Client: The target is an SMI1/KNR4 family protein from Gammaproteobacteria.

Target sequence: MLDFFDASEKVSDDAIKVLESFIGASLPEDYYVFLSSKGGGYPQPDCFRFMNEDEGSSIQRFYGLNRSDDYDLVRKLKTYSNRIPSESIPVACDPGGNQICLMIRGKNRGKIYFLDHEFESEYDPAIPNEFNMKLISNSFTEFINGFYDLEV

Starting minibinder: MLSVEELLEFAKDLLISFAKAKKQFKNYTEKEQKQVLDLAELVSILYIQVKEIRKAGDLSEEAKEILADATTVLKKIEDELKEFEKEVNQ

Here is the predicted structure of the unmutated complex.
Amino acid sequence: MLDFFDASEKVSDDAIKVLESFIGASLPEDYYVFLSSKGGGYPQPDCFRFMNEDEGSSIQRFYGLNRSDDYDLVRKLKTYSNRIPSESIPVACDPGGNQICLMIRGKNRGKIYFLDHEFESEYDPAIPNEFNMKLISNSFTEFINGFYDLEV
Amino acid sequence: MLSVEELLEFAKDLLISFAKAKKQFKNYTEKEQKQVLDLAELVSILYIQVKEIRKAGDLSEEAKEILADATTVLKKIEDELKEFEKEVNQ
């Protein structure tokens, strides 16, 4: 069972519709439901793997709405607006400052990707590329259902 | 005096130590949960700052001060984690 700690307060559908207007796209439905009910926080278990790989990372925080701390989603959208593809939004970070990104437009809409902080500047903001984004999951639901505990 | 590379390795090892401590997260009190998350976050912030200095090749006096401050704070955080672990394990 996945638990979230330090979660945001529940937000209205109107608040999320304002967010979608700011972004210029509708959110994938599974992420919309997550954002409206939990809105962020620290998950337990917190580890994930890249798709079809043994390597992965862990979640420091999922971003949420109306937060006063560094995990406010709108603040992160502004921070990364010129640093990640316009087809994606950052939805979480790991302890190394790497971003977990949700694709909101295009053929990969709904998929979850990992952006290594070291490769942000090599990145064409118009088109994501395989050198700086790794596929984690085909959907937000698949992503959060795959968390596991660090064994060592 | 830690080099940039030694400082990065120290911060990385400390993040690993926090990952291990977080395995017991559900068993901590709310106060302990906040403490472990806050300390791990500060390590993450300092780790990112030091990585950015290395990437830029920044040799300015400002960068040197940031590295010295990070060394001091990371050593304090290591001590706080050791004390935290003693308290939660009795």

Consultant: None of these binders has been made or tested, so every structure and binding effect here is a prediction.

Client: Would mutating the binder's leucine 15 to glutamine weaken binding or strengthen it?

Consultant: Probably neither; the predictions are roughly equal. Leu15, in the first helix, rests against the target's Pro95, whereas glutamine hydrogen-bonds to that proline's backbone. The polar contact may offset the lost hydrophobic one. The starting design remains the reference.

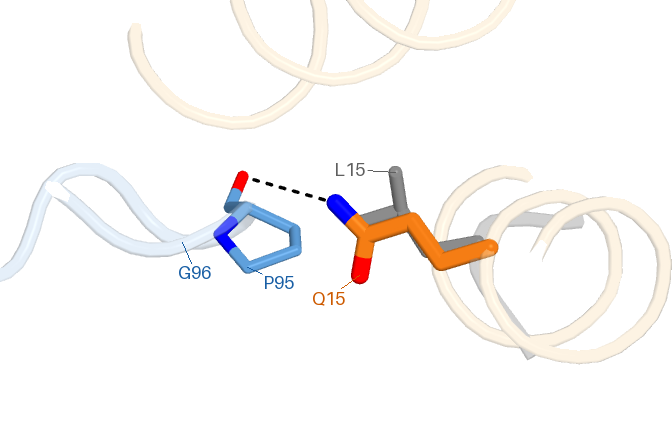
Leucine 15 to glutamine beside target Pro95 and Gly96, with the old side chain gray, the new one orange and target residues blue. Here and below, any dashes link polar atoms that lie close in one sampled model; only those that persist from model to model count as bonds in the text.

Client: What does glutamate 41 to aspartate do?

Consultant: Predicted binding becomes stronger. Glu41, in the second helix, touches and hydrogen-bonds to target Tyr71 but lies near the negative Asp70. Aspartate keeps the tyrosine contacts and forms a salt bridge with target Arg61. The shorter side chain apparently trades repulsion for attraction. This becomes the reference.

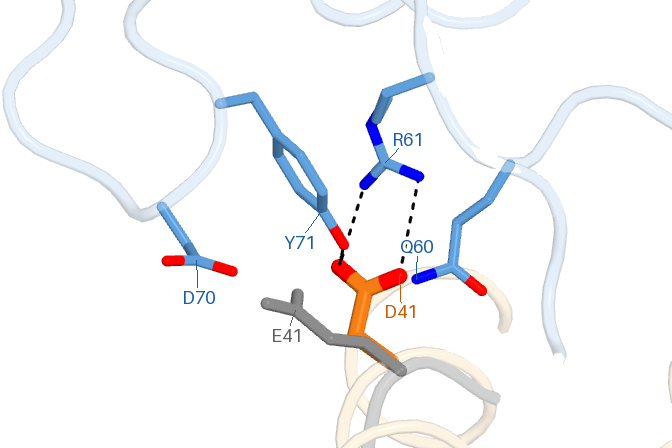
Glutamate 41 to aspartate among target Gln60, Arg61, Asp70 and Tyr71.

Client: Tighter or looser after lysine 51 to asparagine?

Consultant: Much looser, by prediction. Lys51 hydrogen-bonds to the backbone of target Gly96, and asparagine may be too short to reach. The variant cannot be placed reliably on the target, so that explanation is tentative.

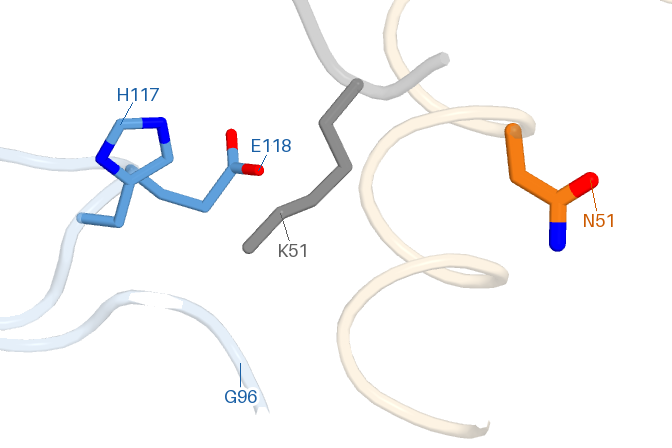
Lysine 51 to asparagine, overlaid on the earlier pose, near target Gly96, His117 and Glu118.

Client: Would alanine 19 to valine bind more weakly or more strongly?

Consultant: More weakly, the predictions suggest. Ala19 only grazes target Leu150. Valine also brushes target Ser58 and Pro95 without settling against any of them. Its branched side chain is less suited to a helix, which may contribute.

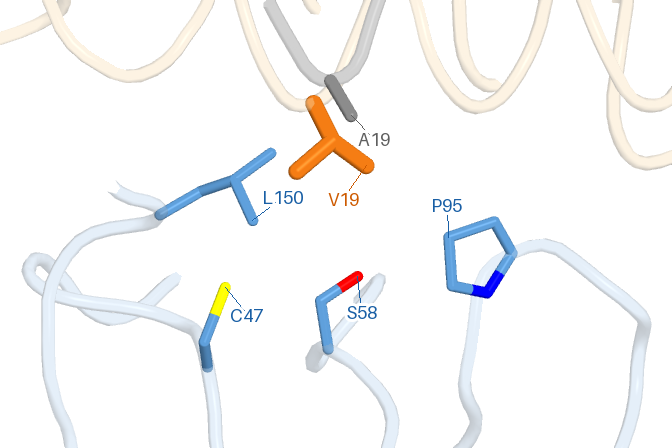
Alanine 19 to valine near target Ser58, Pro95 and Leu150.

Client: What follows from lysine 23 to glutamate?

Consultant: Modelled binding becomes much weaker. Lys23 lies against target Leu150. Glutamate touches both Leu150 and Val152, but binder Lys22 loses its hold on target Tyr42 and Gln44, and binder Lys26 leaves target Asp3. A negative charge probably sits badly beside the target's acidic tail.

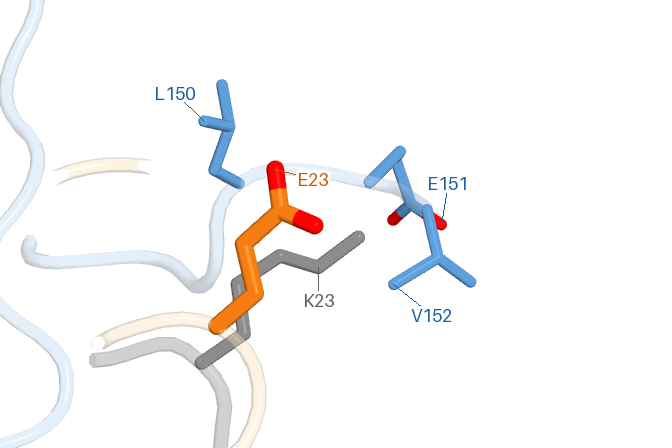
Lysine 23 to glutamate beside target Leu150, Glu151 and Val152.

Client: Tighter or looser with leucine 15 to glutamate, glutamine 33 to arginine and lysine 55 to glutamine together?

Consultant: Far looser, as computed. The original residues meet target Pro95, Phe5 and, faintly, the helix around Glu118, respectively. None of the replacements keeps a lasting contact, and the binder sits differently. The blame cannot be assigned to any one mutation.

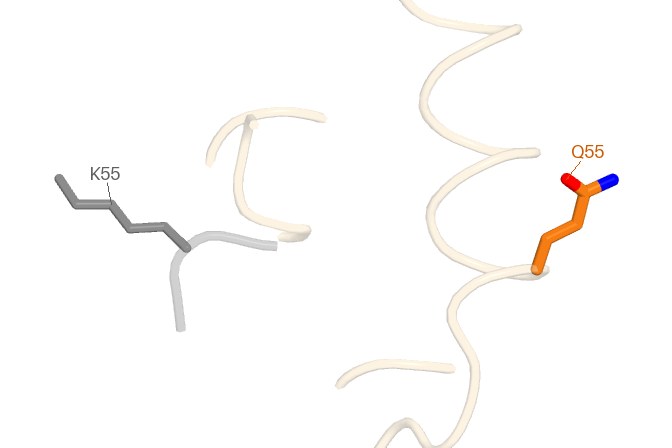
Lysine 55 to glutamine, with the old binder overlaid on the new pose and no target residue close enough to draw.

Client: Would phenylalanine 25 to valine weaken binding or strengthen it?

Consultant: Strengthen it, according to the predictions. Phe25 lies against target Phe5, Tyr42 and Gln44; valine keeps Phe5 and Gln44. Binder Lys23 and Lys34 gain salt bridges to target Asp149 and Asp6, respectively, although binder Lys26 loses some contact. The smaller side chain may let the helices settle more favorably. This is the new reference.

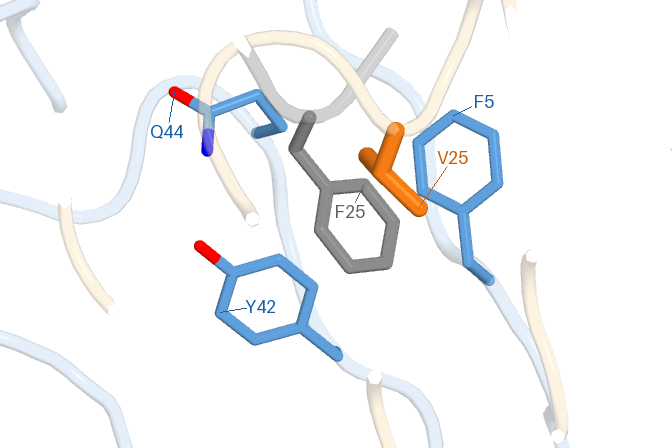
Phenylalanine 25 to valine against target Phe5, Tyr42 and Gln44.

Client: What is the effect of combining leucine 15 to phenylalanine, lysine 23 to glutamine and alanine 40 to serine?

Consultant: Binding is predicted to strengthen. Phe15 rests on target Pro95, as leucine does. Gln23 gives up the Asp149 salt bridge and Val152 contact but keeps a hydrogen bond to the target's Leu150 backbone. Ser40 hydrogen-bonds to target Gln60, which alanine hardly reaches. The gain belongs to the set, and all three carry forward into the reference.

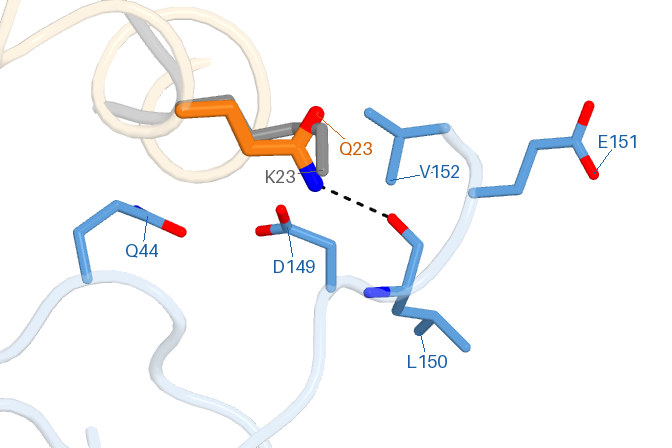
Lysine 23 to glutamine near target Asp149, Leu150 and Val152.

Client: Tighter or looser after lysine 26 to proline, aspartate 41 to asparagine and lysine 55 to asparagine?

Consultant: Much looser, in the prediction. Pro26 keeps lysine's contact with target Phe5 and adds Gln44, but proline can distort a helix. Asn41 hydrogen-bonds to target Gln60, Arg61 and Tyr71, yet cannot form aspartate's salt bridge. Asn55 loses target Ser121 and only skims Glu118. Binder Lys34 also loses its salt bridge. Any of these could contribute.

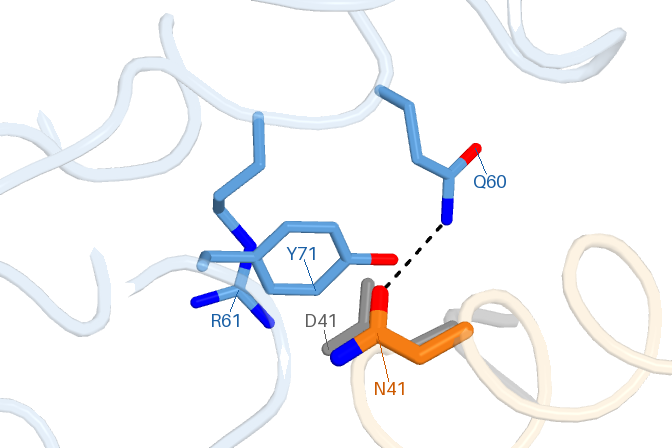
Aspartate 41 to asparagine among target Gln60, Arg61 and Tyr71.

Client: Would returning phenylalanine 15 to leucine bind more weakly or more strongly?

Consultant: Probably neither; computed binding is about equal. Both cover target Pro95. This suggests the earlier triple variant owes its gain to position 23, position 40 or both. The reference keeps Phe15.

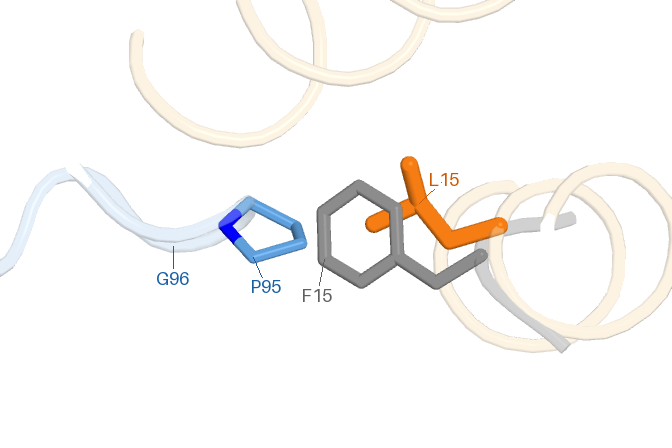
Phenylalanine 15 to leucine beside target Pro95 and Gly96.

Client: What consequence does glutamate 52 to tryptophan have?

Consultant: Predicted binding becomes far weaker. Glu52 scarcely touches target His117, and tryptophan finds no stable partner. The binder shifts, separating its Lys34 from target Asp6 and its Leu37 from target Phe5. The contacts at position 52 do not explain why.

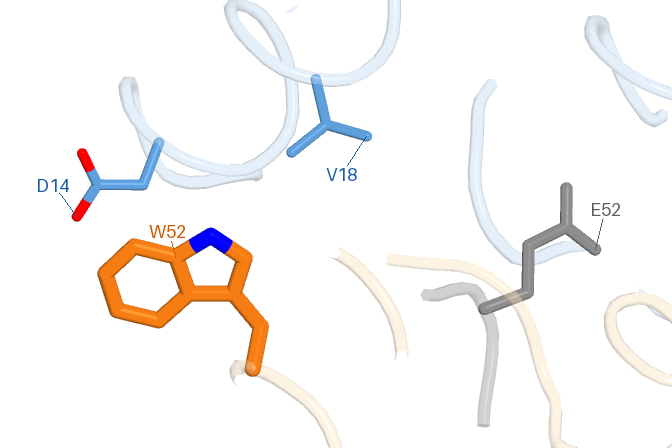
Glutamate 52 to tryptophan, with the old binder overlaid on the new pose, near target Asp14 and Val18.

Client: Tighter or looser after serine 44 to tryptophan?

Consultant: Far looser, as modelled. Ser44 nestles against target Gln60 and Pro95, hydrogen-bonding to the proline's backbone. Tryptophan bonds to the target's Asp94 backbone instead and also reaches Tyr71, Cys93 and Gly97. However, binder Ile48 loses target Gly96, and Lys34 loses its salt bridge. The large ring probably disturbs a close fit, despite touching more of the target.

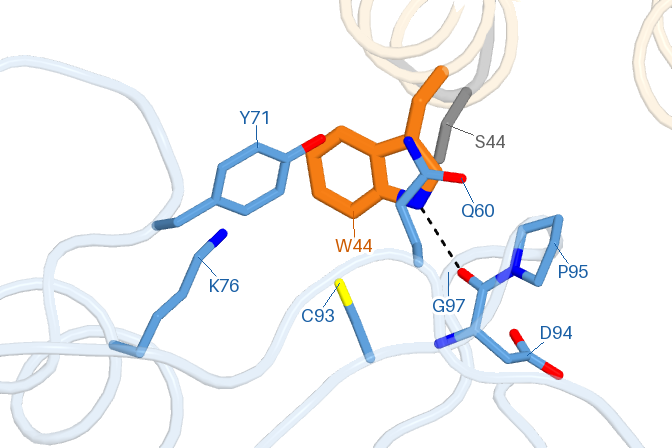
Serine 44 to tryptophan among target Gln60, Tyr71, Cys93, Asp94, Pro95 and Gly97.

Client: Would serine 40 to leucine weaken binding or strengthen it?

Consultant: Weaken it, going by the predictions. Serine hydrogen-bonds to target Gln60, whereas leucine can do so only through its backbone. Binder Asp41 also packs less against target Arg61, and a new salt bridge from binder Lys22 to target Asp46 does not compensate. A small polar residue seems to fit better here.

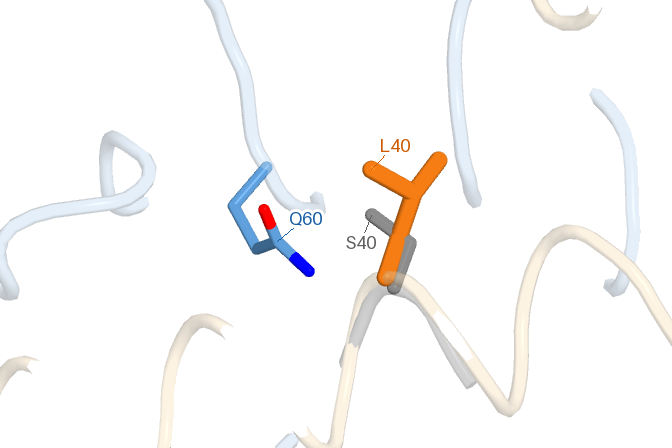
Serine 40 to leucine beside target Gln60.

Client: What does glutamate 52 to arginine do?

Consultant: Little; predicted binding is essentially unchanged. The faint contact with target His117 disappears and nothing steady replaces it. Charge seems unimportant here, so tryptophan's cost may come from its bulky, hydrophobic ring. The reference stands.

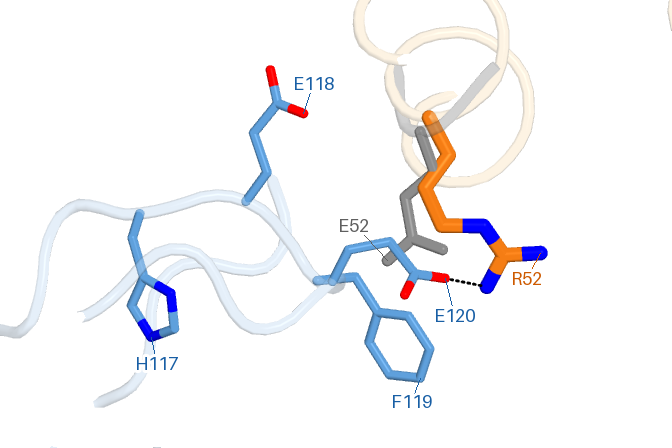
Glutamate 52 to arginine near target His117, Glu118, Phe119 and Glu120.

Client: Tighter or looser with lysine 22 to asparagine, lysine 26 to tryptophan and glutamate 52 to leucine?

Consultant: Much looser, by prediction. In the reference, Lys22 meets target Tyr42 and Gln44, Lys26 meets Phe5, and Glu52 grazes His117. The variant has no dependable binding position, so its contacts cannot be read and no single mutation can be blamed.

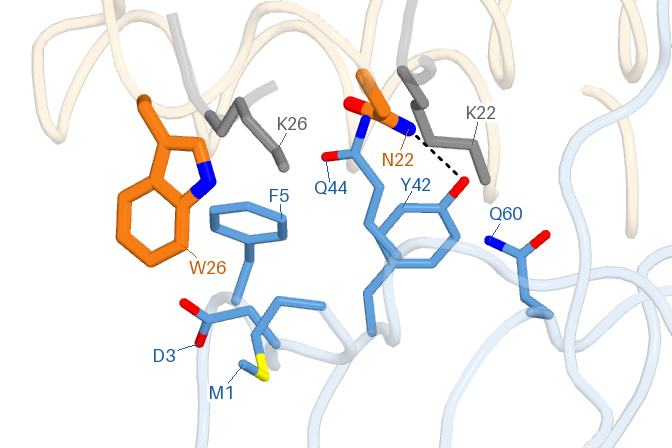
Lysine 22 to asparagine and lysine 26 to tryptophan near target Phe5, Tyr42 and Gln44.

Client: Would isoleucine 48 to threonine bind more weakly or more strongly?

Consultant: Probably neither; the two are predicted to be similar. Ile48 covers target Gly96 and Gly97, while threonine only brushes them and Pro95. Close hydrophobic contact here appears dispensable. The reference keeps Ile48.

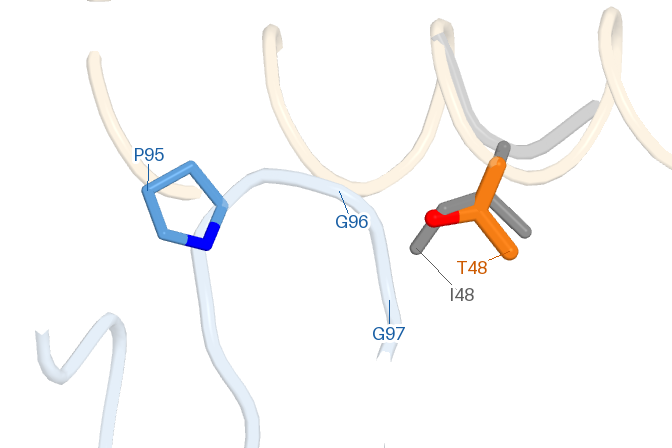
Isoleucine 48 to threonine over target Pro95, Gly96 and Gly97.

Client: Which design is best overall?

Consultant: The one carrying Phe15, Gln23, Val25, Ser40 and Asp41. It is predicted to bind far better than the starting design, with a confidently modelled interface.

Final sequence: MLSVEELLEFAKDLFISFAKAKQQVKNYTEKEQKQVLDLSDLVSILYIQVKEIRKAGDLSEEAKEILADATTVLKKIEDELKEFEKEVNQ

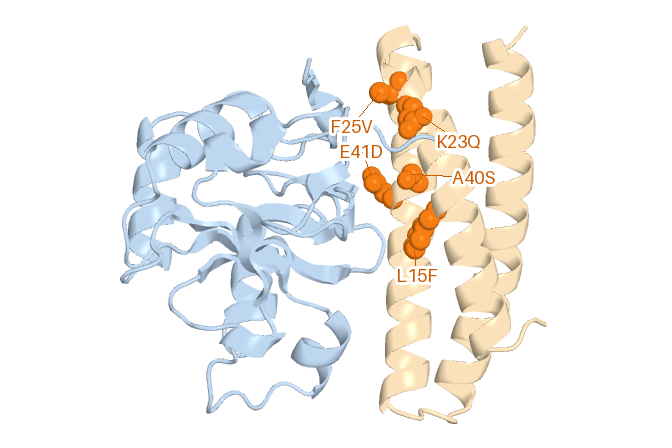
The final complex, with the target pale blue, the binder pale orange and side chains that differ from the start as orange spheres.

Client: What does this target want from a binder?

Consultant: On the second helix, the predictions favor aspartate at 41 to pair with target Arg61, small polar residues at 40 and 44 against Gln60 and the Pro95 backbone, and lysine at 51 to reach the Gly96 backbone. Binder Lys34 pairs with target Asp6 and Leu37 covers Phe5 and Tyr42, though neither is varied here.

On the first helix, they favor alanine at 19, a compact hydrophobic residue at 25 against target Phe5, and glutamine or lysine at 23 to bond with the Leu150 backbone. Positions 15 and 48 tolerate some variety, and 52 accepts either charge.

They disfavor glutamate at 23, asparagine at 51, valine at 19, leucine at 40 and tryptophan at 44 or 52. Close fit and well-placed charges appear to matter more than added bulk.